The target was a STAS/SEC14 domain-containing protein. Its binding site was a mostly helical surface, rich in aromatic and aliphatic side chains, with several polar and charged groups among them.

Target sequence: MIHLIDTADNVVAFRALAEVTKDDFQAVVVPSIDKLVKRINEINFLLVLDTDIGNFTSGAWLQDILVGLKHLGKWNRAAIVSDSDEIISFTNGFSYVVPGEFRGFKKLDFNKALNWAEGNI

Starting design, a 65-residue minibinder: QKLNLSEETLEKIAEKAFEKAKKDAKKLKKEAKKLGKDEKTISDITFIVIRGGYAEAAVEVRELN

Modelled complex:
């Protein structure tokens, strides 16, 4: 499941826990991103991974790719919050291969992740 | 910047990238299990391979646009 995190008006922030499905993306993530793009024409994004990445269904992964492509060129800052060193390291390198800035943060650094996604640091 | 591709075309590109990434991840997970890698490492393979698939799809979208 995916829950919204209440945050600054220029960021869409989410928490992923337990099983993450296609419906979670379509009901929560996609509408939030679409509204942000319509309002400010750029995406600042934060996702907290409070679940194992293996709990994302095939439909969730497809929706992840699709929302990324749908707004290609509008991704400004995307923060992934996880205690996995592999996910953090890969996320930090992702900026070199797609448009936008992508950074991984440990869960204890959640406030730093949020401030970065907002453009404050 | 507005994309010049229909939603149907984007869905097809995403599906192609995902199916390739899923196949690649399955192969890598089998090899990881044979090497005795732990379950966390095996799960993280999916994330890495899917993100690689997205990067390839992003290049395709830019080239078509």
């Amino acid at each position: 499941m995916i829950h919204l995190i209440d945050t600054a008006d220029n960021v869409v922030a989410f928490r992923a826990l337990a099983e993450v499905t296609k419906d979670d993306f379509q009901a929560v993530v996609v509408p939030s991103i679409d509204k942000l793009v319509k309002r400010i024409n750029e995406i600042n994004f934060l996702l907290v991974l409070d679940t194992d990445i293996g709990n994302f269904t095939s439909g969730a992964w497809l929706q992840d790719i699709l929302v990324g492509l749908k707004h290609l060129g509008k991704w400004n800052r995307a923060a992934i919050v996880s205690d996995s060193d592999e996910i953090i390291s890969f996320t930090n390198g992702f900026s070199y291969v797609v448009p936008g800035e992508f950074r991984g943060f440990k869960k204890l650094d959640f406030n730093k992740a949020l401030n970065w996604a907002e453009g404050n640091i | 910047q507005k994309l010049n591709l229909s939603e149907e075309t984007l869905e097809k590109i995403a599906e192609k990238a995902f199916e390739k990434a899923k196949k690649d991840a399955k192969k890598l997970k089998k090899e990881a299990k044979k090497l005795g890698k732990d379950e966390k490492t095996i799960s993280d393979i999916t994330f890495i391979v899917i993100r690689g698939g997205y990067a390839e799809a992003a290049v395709e979208v830019r080239e078509l646009n």

The binder met the site with two helices. Below, every changed residue is the binder's, and the partners it touched are the target's. All structures were predicted, and the binding outcomes were computed from them rather than measured.

## Variant 1: position 18

Leucine went in place of Phe18, which lay in the first helix against the target's Ser58, Trp61, Leu62 and Ile65. With this change, engagement was predicted to be enhanced, and the variant became the running best. Leu18 kept only Leu62 and Ile65. The binder's Lys22 gained a hydrogen bond to Ser58, while its Lys40 lost one to Ser84. A smaller hydrophobic side chain may have let the helix settle better.

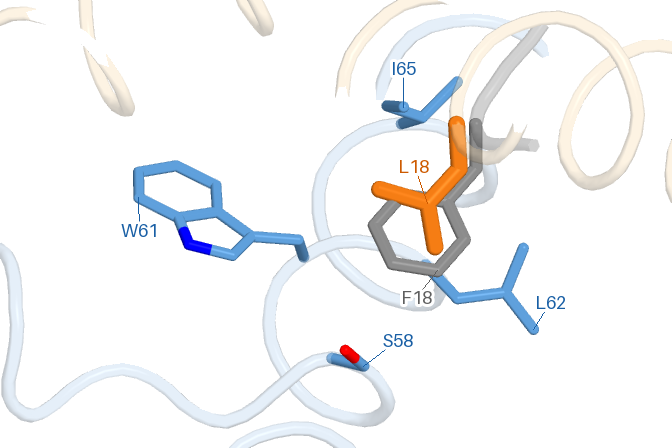
Leucine in place of Phe18 near Ser58, Trp61, Leu62 and Ile65, with the old side chain gray, the new one orange and target residues blue. Throughout, dashed lines are the polar contacts of just the one model drawn; the text counts only contacts that most of the models share.

## Variant 2: position 18

Isoleucine was tried in place of Leu18, which touched Leu62 and Ile65. Predicted binding worsened, so leucine stayed. Ile18 also reached Trp61, but the hydrogen bond from the binder's Lys22 to Ser58 disappeared. Branching next to the backbone perhaps altered how the helix sat.

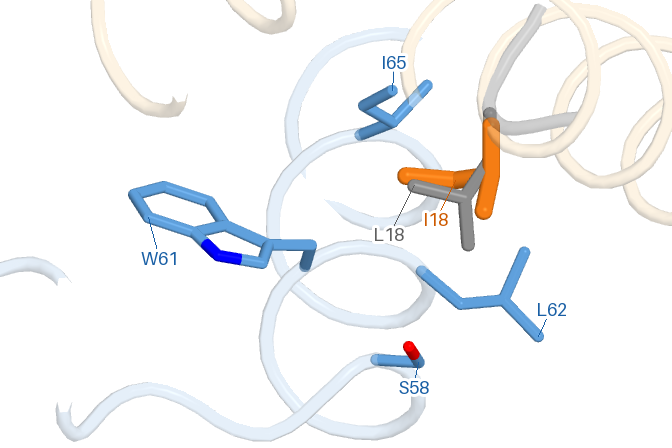
Isoleucine in place of Leu18, beside the target's Ser58, Trp61, Leu62 and Ile65.

## Variant 3: positions 15 and 40

This variant had lysine in place of Glu15, a first-helix neighbor of Leu62, and glutamate in place of Lys40, which grazed Ser84 from the second helix. As a result, computed affinity increased, and both changes were carried forward. Lys15 still touched Leu62, Glu40 had no stable partner, and the binder's Leu18 reached Trp61. The contacts did not reveal which charge reversal mattered.

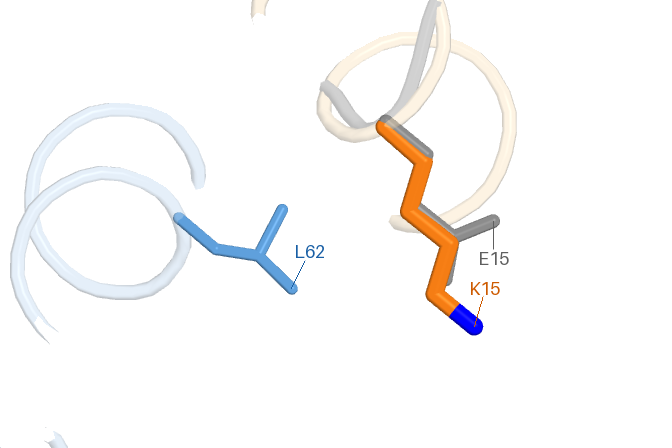
Lysine in place of Glu15, beside the target's Leu62.

## Variant 4: position 48

Phenylalanine went in place of Ile48, a second-helix residue resting on Phe90. The binder was expected to engage more strongly, and this became the running best. The ring touched Glu86 and Ile87 as well as Phe90, and that wider coverage may have helped in this setting. Meanwhile, the binder's Leu18 and Phe47 lost contact with Trp61, and its Ala55 with Val97.

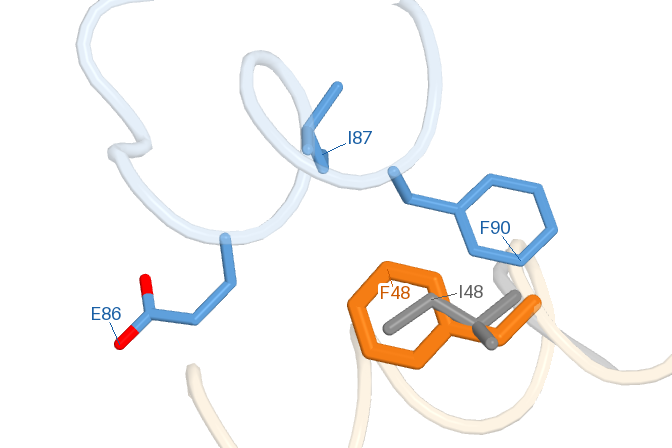
Phenylalanine in place of Ile48, with the target's Glu86, Ile87 and Phe90.

## Variant 5: position 62

Methionine was put in place of Arg62, which leaned on Leu72 near the end of the second helix. Modelled binding worsened greatly, and arginine was retained. The variant could not be placed reliably on the target, so no contacts explained the loss. Arginine's charge may have mattered, since methionine can also pack but is neutral.

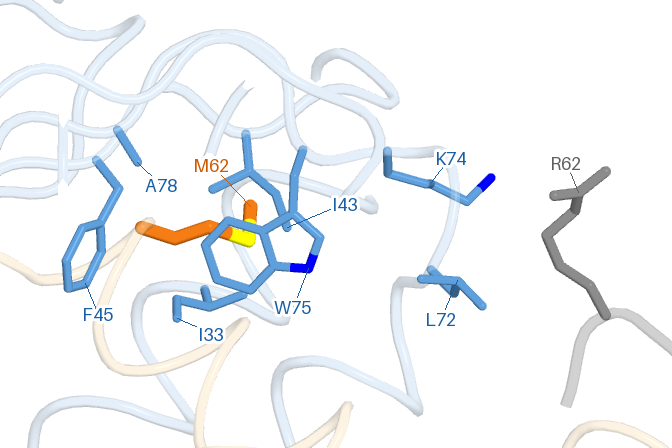
Methionine in place of Arg62, overlaid on the earlier pose near the target's Leu72, Lys74 and Trp75.

## Variant 6: positions 44 and 58

The second helix received isoleucine in place of Asp44 and serine in place of Ala58. Asp44 had hydrogen-bonded to Ser84 and touched Ile87, close to the like-charged Glu86, while Ala58 had rested on Leu72. Predicted affinity decreased sharply, and neither change was kept. No dependable binding arrangement emerged. Removing a hydrogen bond or setting a hydroxyl against leucine could each have been responsible.

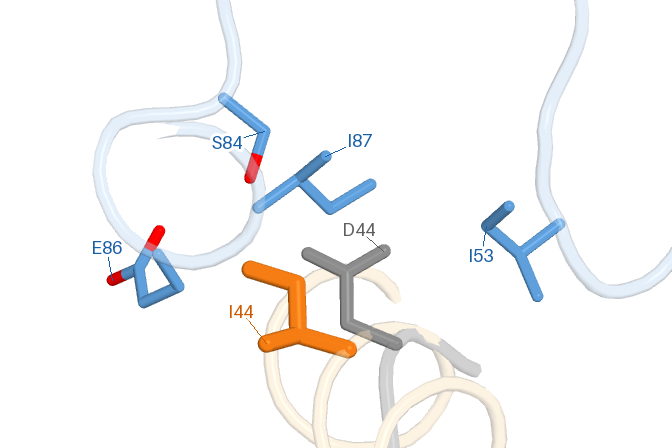
Isoleucine in place of Asp44, overlaid on the earlier pose near the target's Ile53, Ser84, Glu86 and Ile87.

## Variant 7: position 47

Methionine went in place of Phe47, whose ring reached from the second helix to Ile53, Ile87 and Phe90. Engagement was predicted to be impaired, and phenylalanine stayed. Met47 held Ile53 and Ile87 but traded Phe90 for Trp61. A flexible chain probably substituted poorly for packing between two aromatic rings.

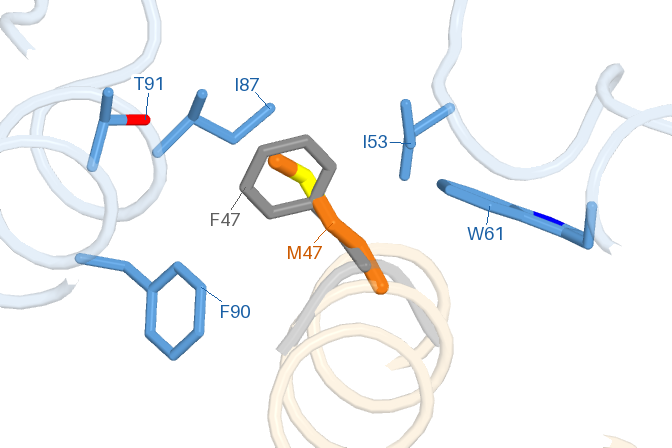
Methionine in place of Phe47, among the target's Ile53, Trp61, Ile87 and Phe90.

## Variant 8: position 58

Isoleucine was tried in place of Ala58, which touched Leu72. Computed binding worsened by a wide margin, leaving the running best unchanged. Ile58 added Val98 and Pro99, but the binder's Tyr54 lost Val98 and its Thr46 lost Trp61. The extra bulk seems to have disrupted packing along the helix, despite making contacts of its own.

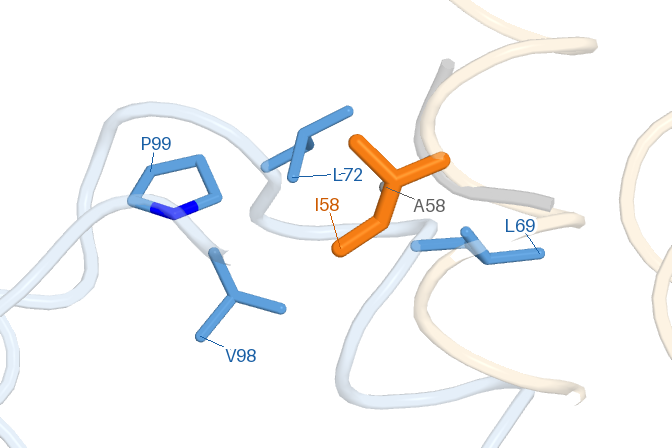
Isoleucine in place of Ala58, with the target's Leu69, Leu72, Val98 and Pro99.

## Variant 9: positions 43 and 51

The second helix took asparagine in place of Ser43 and leucine in place of Arg51. Ser43 had hydrogen-bonded to Asp52, and Arg51 had formed a salt bridge with Asp64 while lying against Phe90 and Phe94. As a result of the pair, expected affinity fell steeply, and both were dropped. The binder's placement became uncertain. Disturbing either link to a target aspartate might account for this, and leucine cannot pair with a carboxylate.

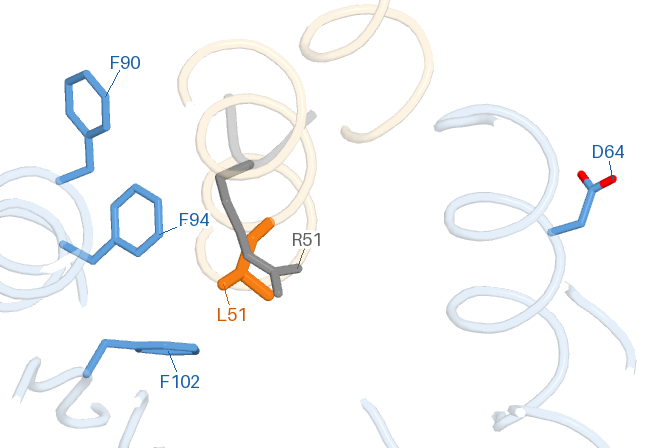
Leucine in place of Arg51, with the target's Asp64, Phe90 and Phe94.

## Variant 10: position 40

Asparagine went in place of Glu40, which only brushed Asp52 and Ser84. Predicted engagement was roughly preserved, and the running best kept glutamate. Asn40 made just a glancing contact with Asp52, suggesting that a negative charge at this peripheral position counted for little.

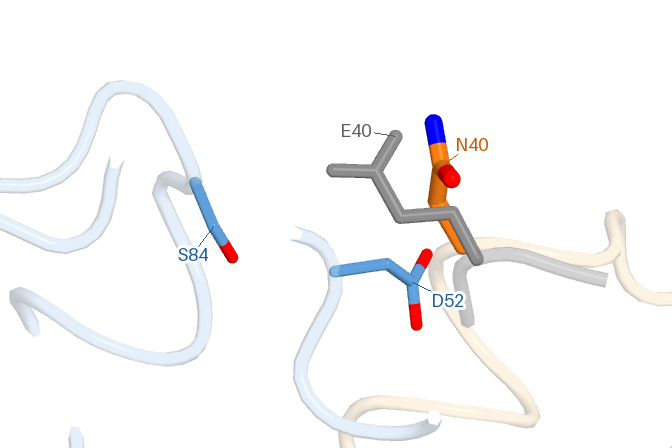
Asparagine in place of Glu40, near the target's Asp52 and Ser84.

## Variant 11: positions 46 and 54

This variant put serine in place of Thr46 and methionine in place of Tyr54, both in the second helix. Thr46 had touched Trp61. Tyr54 had nestled among Ile65, Gly68, Leu69, Phe94 and Val98, hydrogen-bonding to the Gly68 backbone. Modelled binding worsened severely, and neither change was adopted.

Ser46 merely skimmed Ile53, and Met54 touched only Asp64 and Ile65, although the binder's Leu18 regained Trp61 and its Ala55 regained Val97. Losing tyrosine's ring and hydroxyl was a plausible cause, but the two changes were not tested separately.

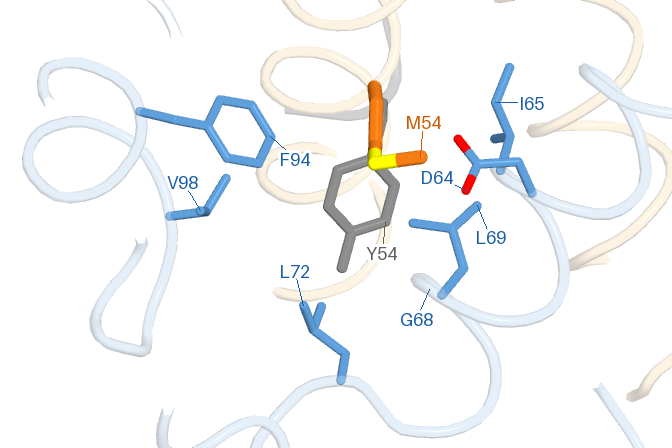
Methionine in place of Tyr54, among the target's Asp64, Ile65, Gly68, Leu69, Phe94 and Val98.

## Variant 12: position 18

Glutamate was put in place of Leu18, which sat against Leu62 and Ile65. As a result, predicted affinity decreased greatly, and leucine remained. No trustworthy pose was found. Pressing a carboxylate against these nonpolar side chains would probably strip away its water without supplying a partner.

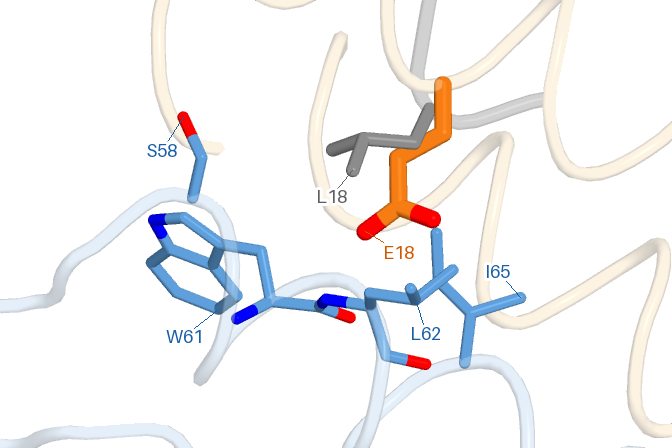
Glutamate in place of Leu18, overlaid on the earlier pose near the target's Ser58, Trp61, Leu62 and Ile65.

## Variant 13: positions 14 and 40

Proline went in place of Ala14, which met Ile65 and Leu66 from the first helix, and methionine in place of Glu40, which scarcely reached Asp52 and Ser84. Engagement was expected to be heavily impaired, and both were discarded. The binder had no clear position on the target. Proline tends to break helices, making it the likelier cause, though its effect was not isolated.

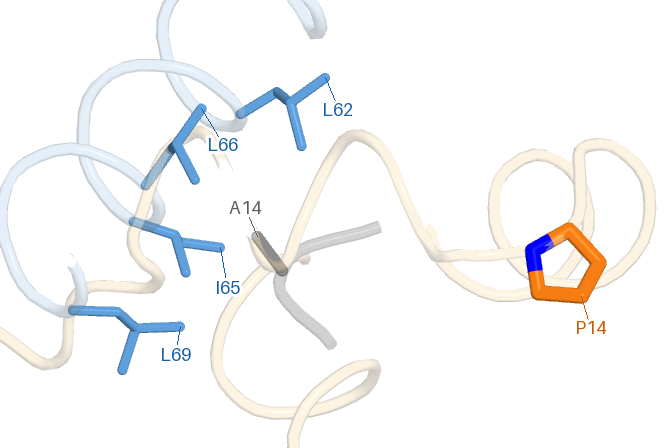
Proline in place of Ala14, overlaid on the earlier pose near the target's Leu62, Ile65, Leu66 and Leu69.

## Variant 14: positions 2 and 51

This variant had aspartate in place of Lys2, a loop residue with no consistent contact, and histidine in place of Arg51, which paired with Asp64 and touched Phe90 and Phe94. Computed binding improved, and both changes entered the running best. Asp2 formed a salt bridge with Lys74, while His51 hydrogen-bonded to Asp64 and kept both aromatic contacts. The gain could have come from the new charge pair, the compact polar ring, or both.

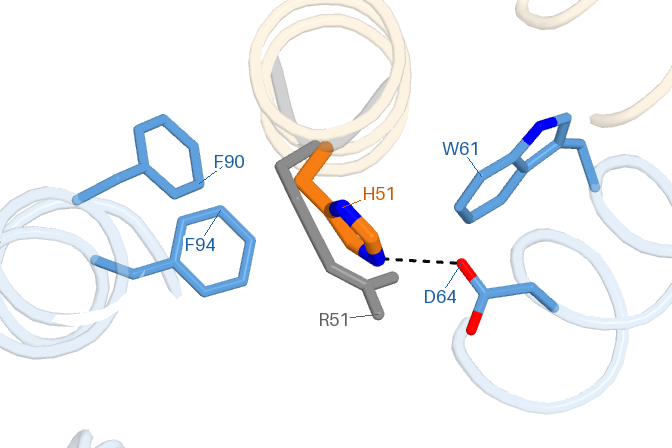
Histidine in place of Arg51, with the target's Trp61, Asp64, Phe90 and Phe94.

## Variant 15: position 48

Isoleucine returned in place of Phe48, which covered Glu86, Ile87 and Phe90. Predicted affinity held about level, and the running best kept phenylalanine. Ile48 touched only Phe90, while the binder's Phe47 gained Ile80. That contact may have compensated, and the ring's earlier advantage apparently depended on the rest of the design.

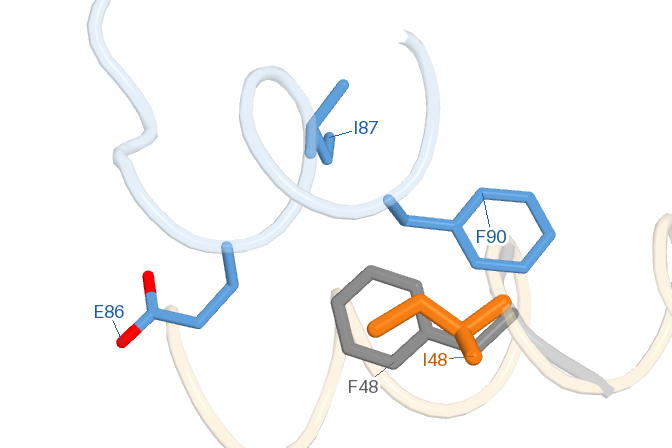
Isoleucine in place of Phe48, with the target's Glu86, Ile87 and Phe90.

## Variant 16: positions 44 and 48

Asparagine went in place of Asp44, which bonded to Ser84 and touched Ile87 near Glu86, together with isoleucine in place of Phe48, which lay on Glu86, Ile87 and Phe90. Modelled engagement was essentially preserved, and neither change was carried forward. Asn44 kept Ile87 and hydrogen-bonded to both Ser84 and Glu86, Ile48 touched only Phe90, and the binder's Leu18 picked up Ile65. Since Ile48 alone had made little difference, relieving the charge repulsion seemingly brought little too.

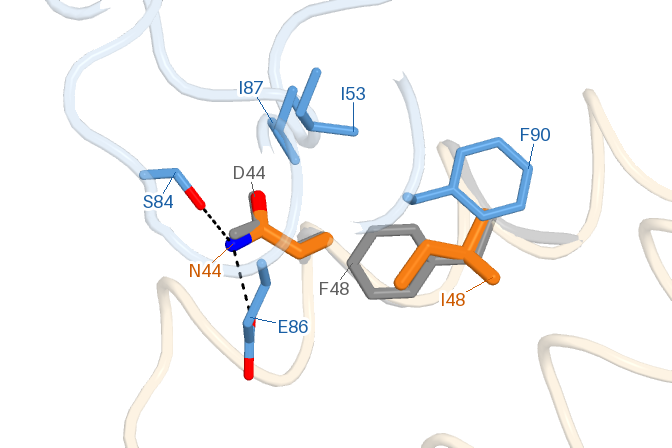
Asparagine in place of Asp44 and isoleucine in place of Phe48, with the target's Ile53, Ser84, Glu86, Ile87 and Phe90.

## The final design

Variant 14 was the best overall, and it was predicted to bind far better than the start. It differed by carrying Asp2, Lys15, Leu18, Glu40, Phe48 and His51, and its interface was modelled with confidence.

Final sequence: QDLNLSEETLEKIAKKALEKAKKDAKKLKKEAKKLGKDEETISDITFFVIHGGYAEAAVEVRELN

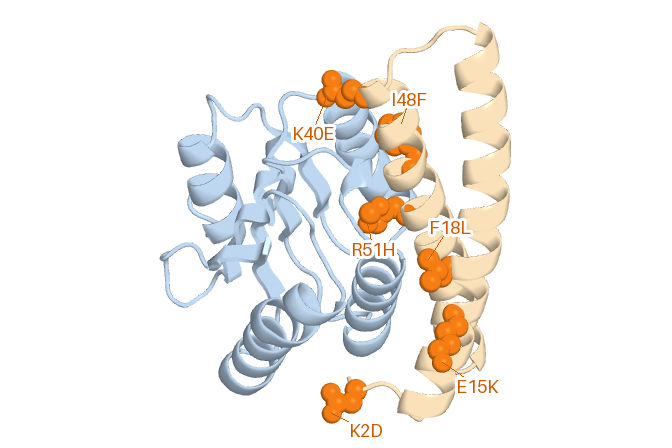
The final complex, with the target pale blue, the binder pale orange and side chains that differ from the start as orange spheres.

## What the predictions favored

The predictions favored a hydrophobic face on the binder's second helix, with aromatic Phe47 against the target's Ile53, Ile87 and Phe90, and Tyr54 reaching the Gly68 backbone, though tyrosine was only replaced alongside another change. Position 48 ultimately accepted phenylalanine or isoleucine. Small alanine suited position 58, and arginine was preferred to methionine at 62. On the first helix, leucine was the best residue tried at 18.

Around this core, the favored design placed polar partners: Asp2 for the target's Lys74, Ser43 for Asp52, His51 for Asp64, and Asp44 for Ser84, where asparagine also served. Evidence for these came from paired changes. Position 40 took glutamate or asparagine about equally well.

The predictions argued against negative charge at 18, bulk at 58 and methionine at 47 or 62. Less certainly, they disfavored proline in the first helix and purely nonpolar side chains at 44 and 51.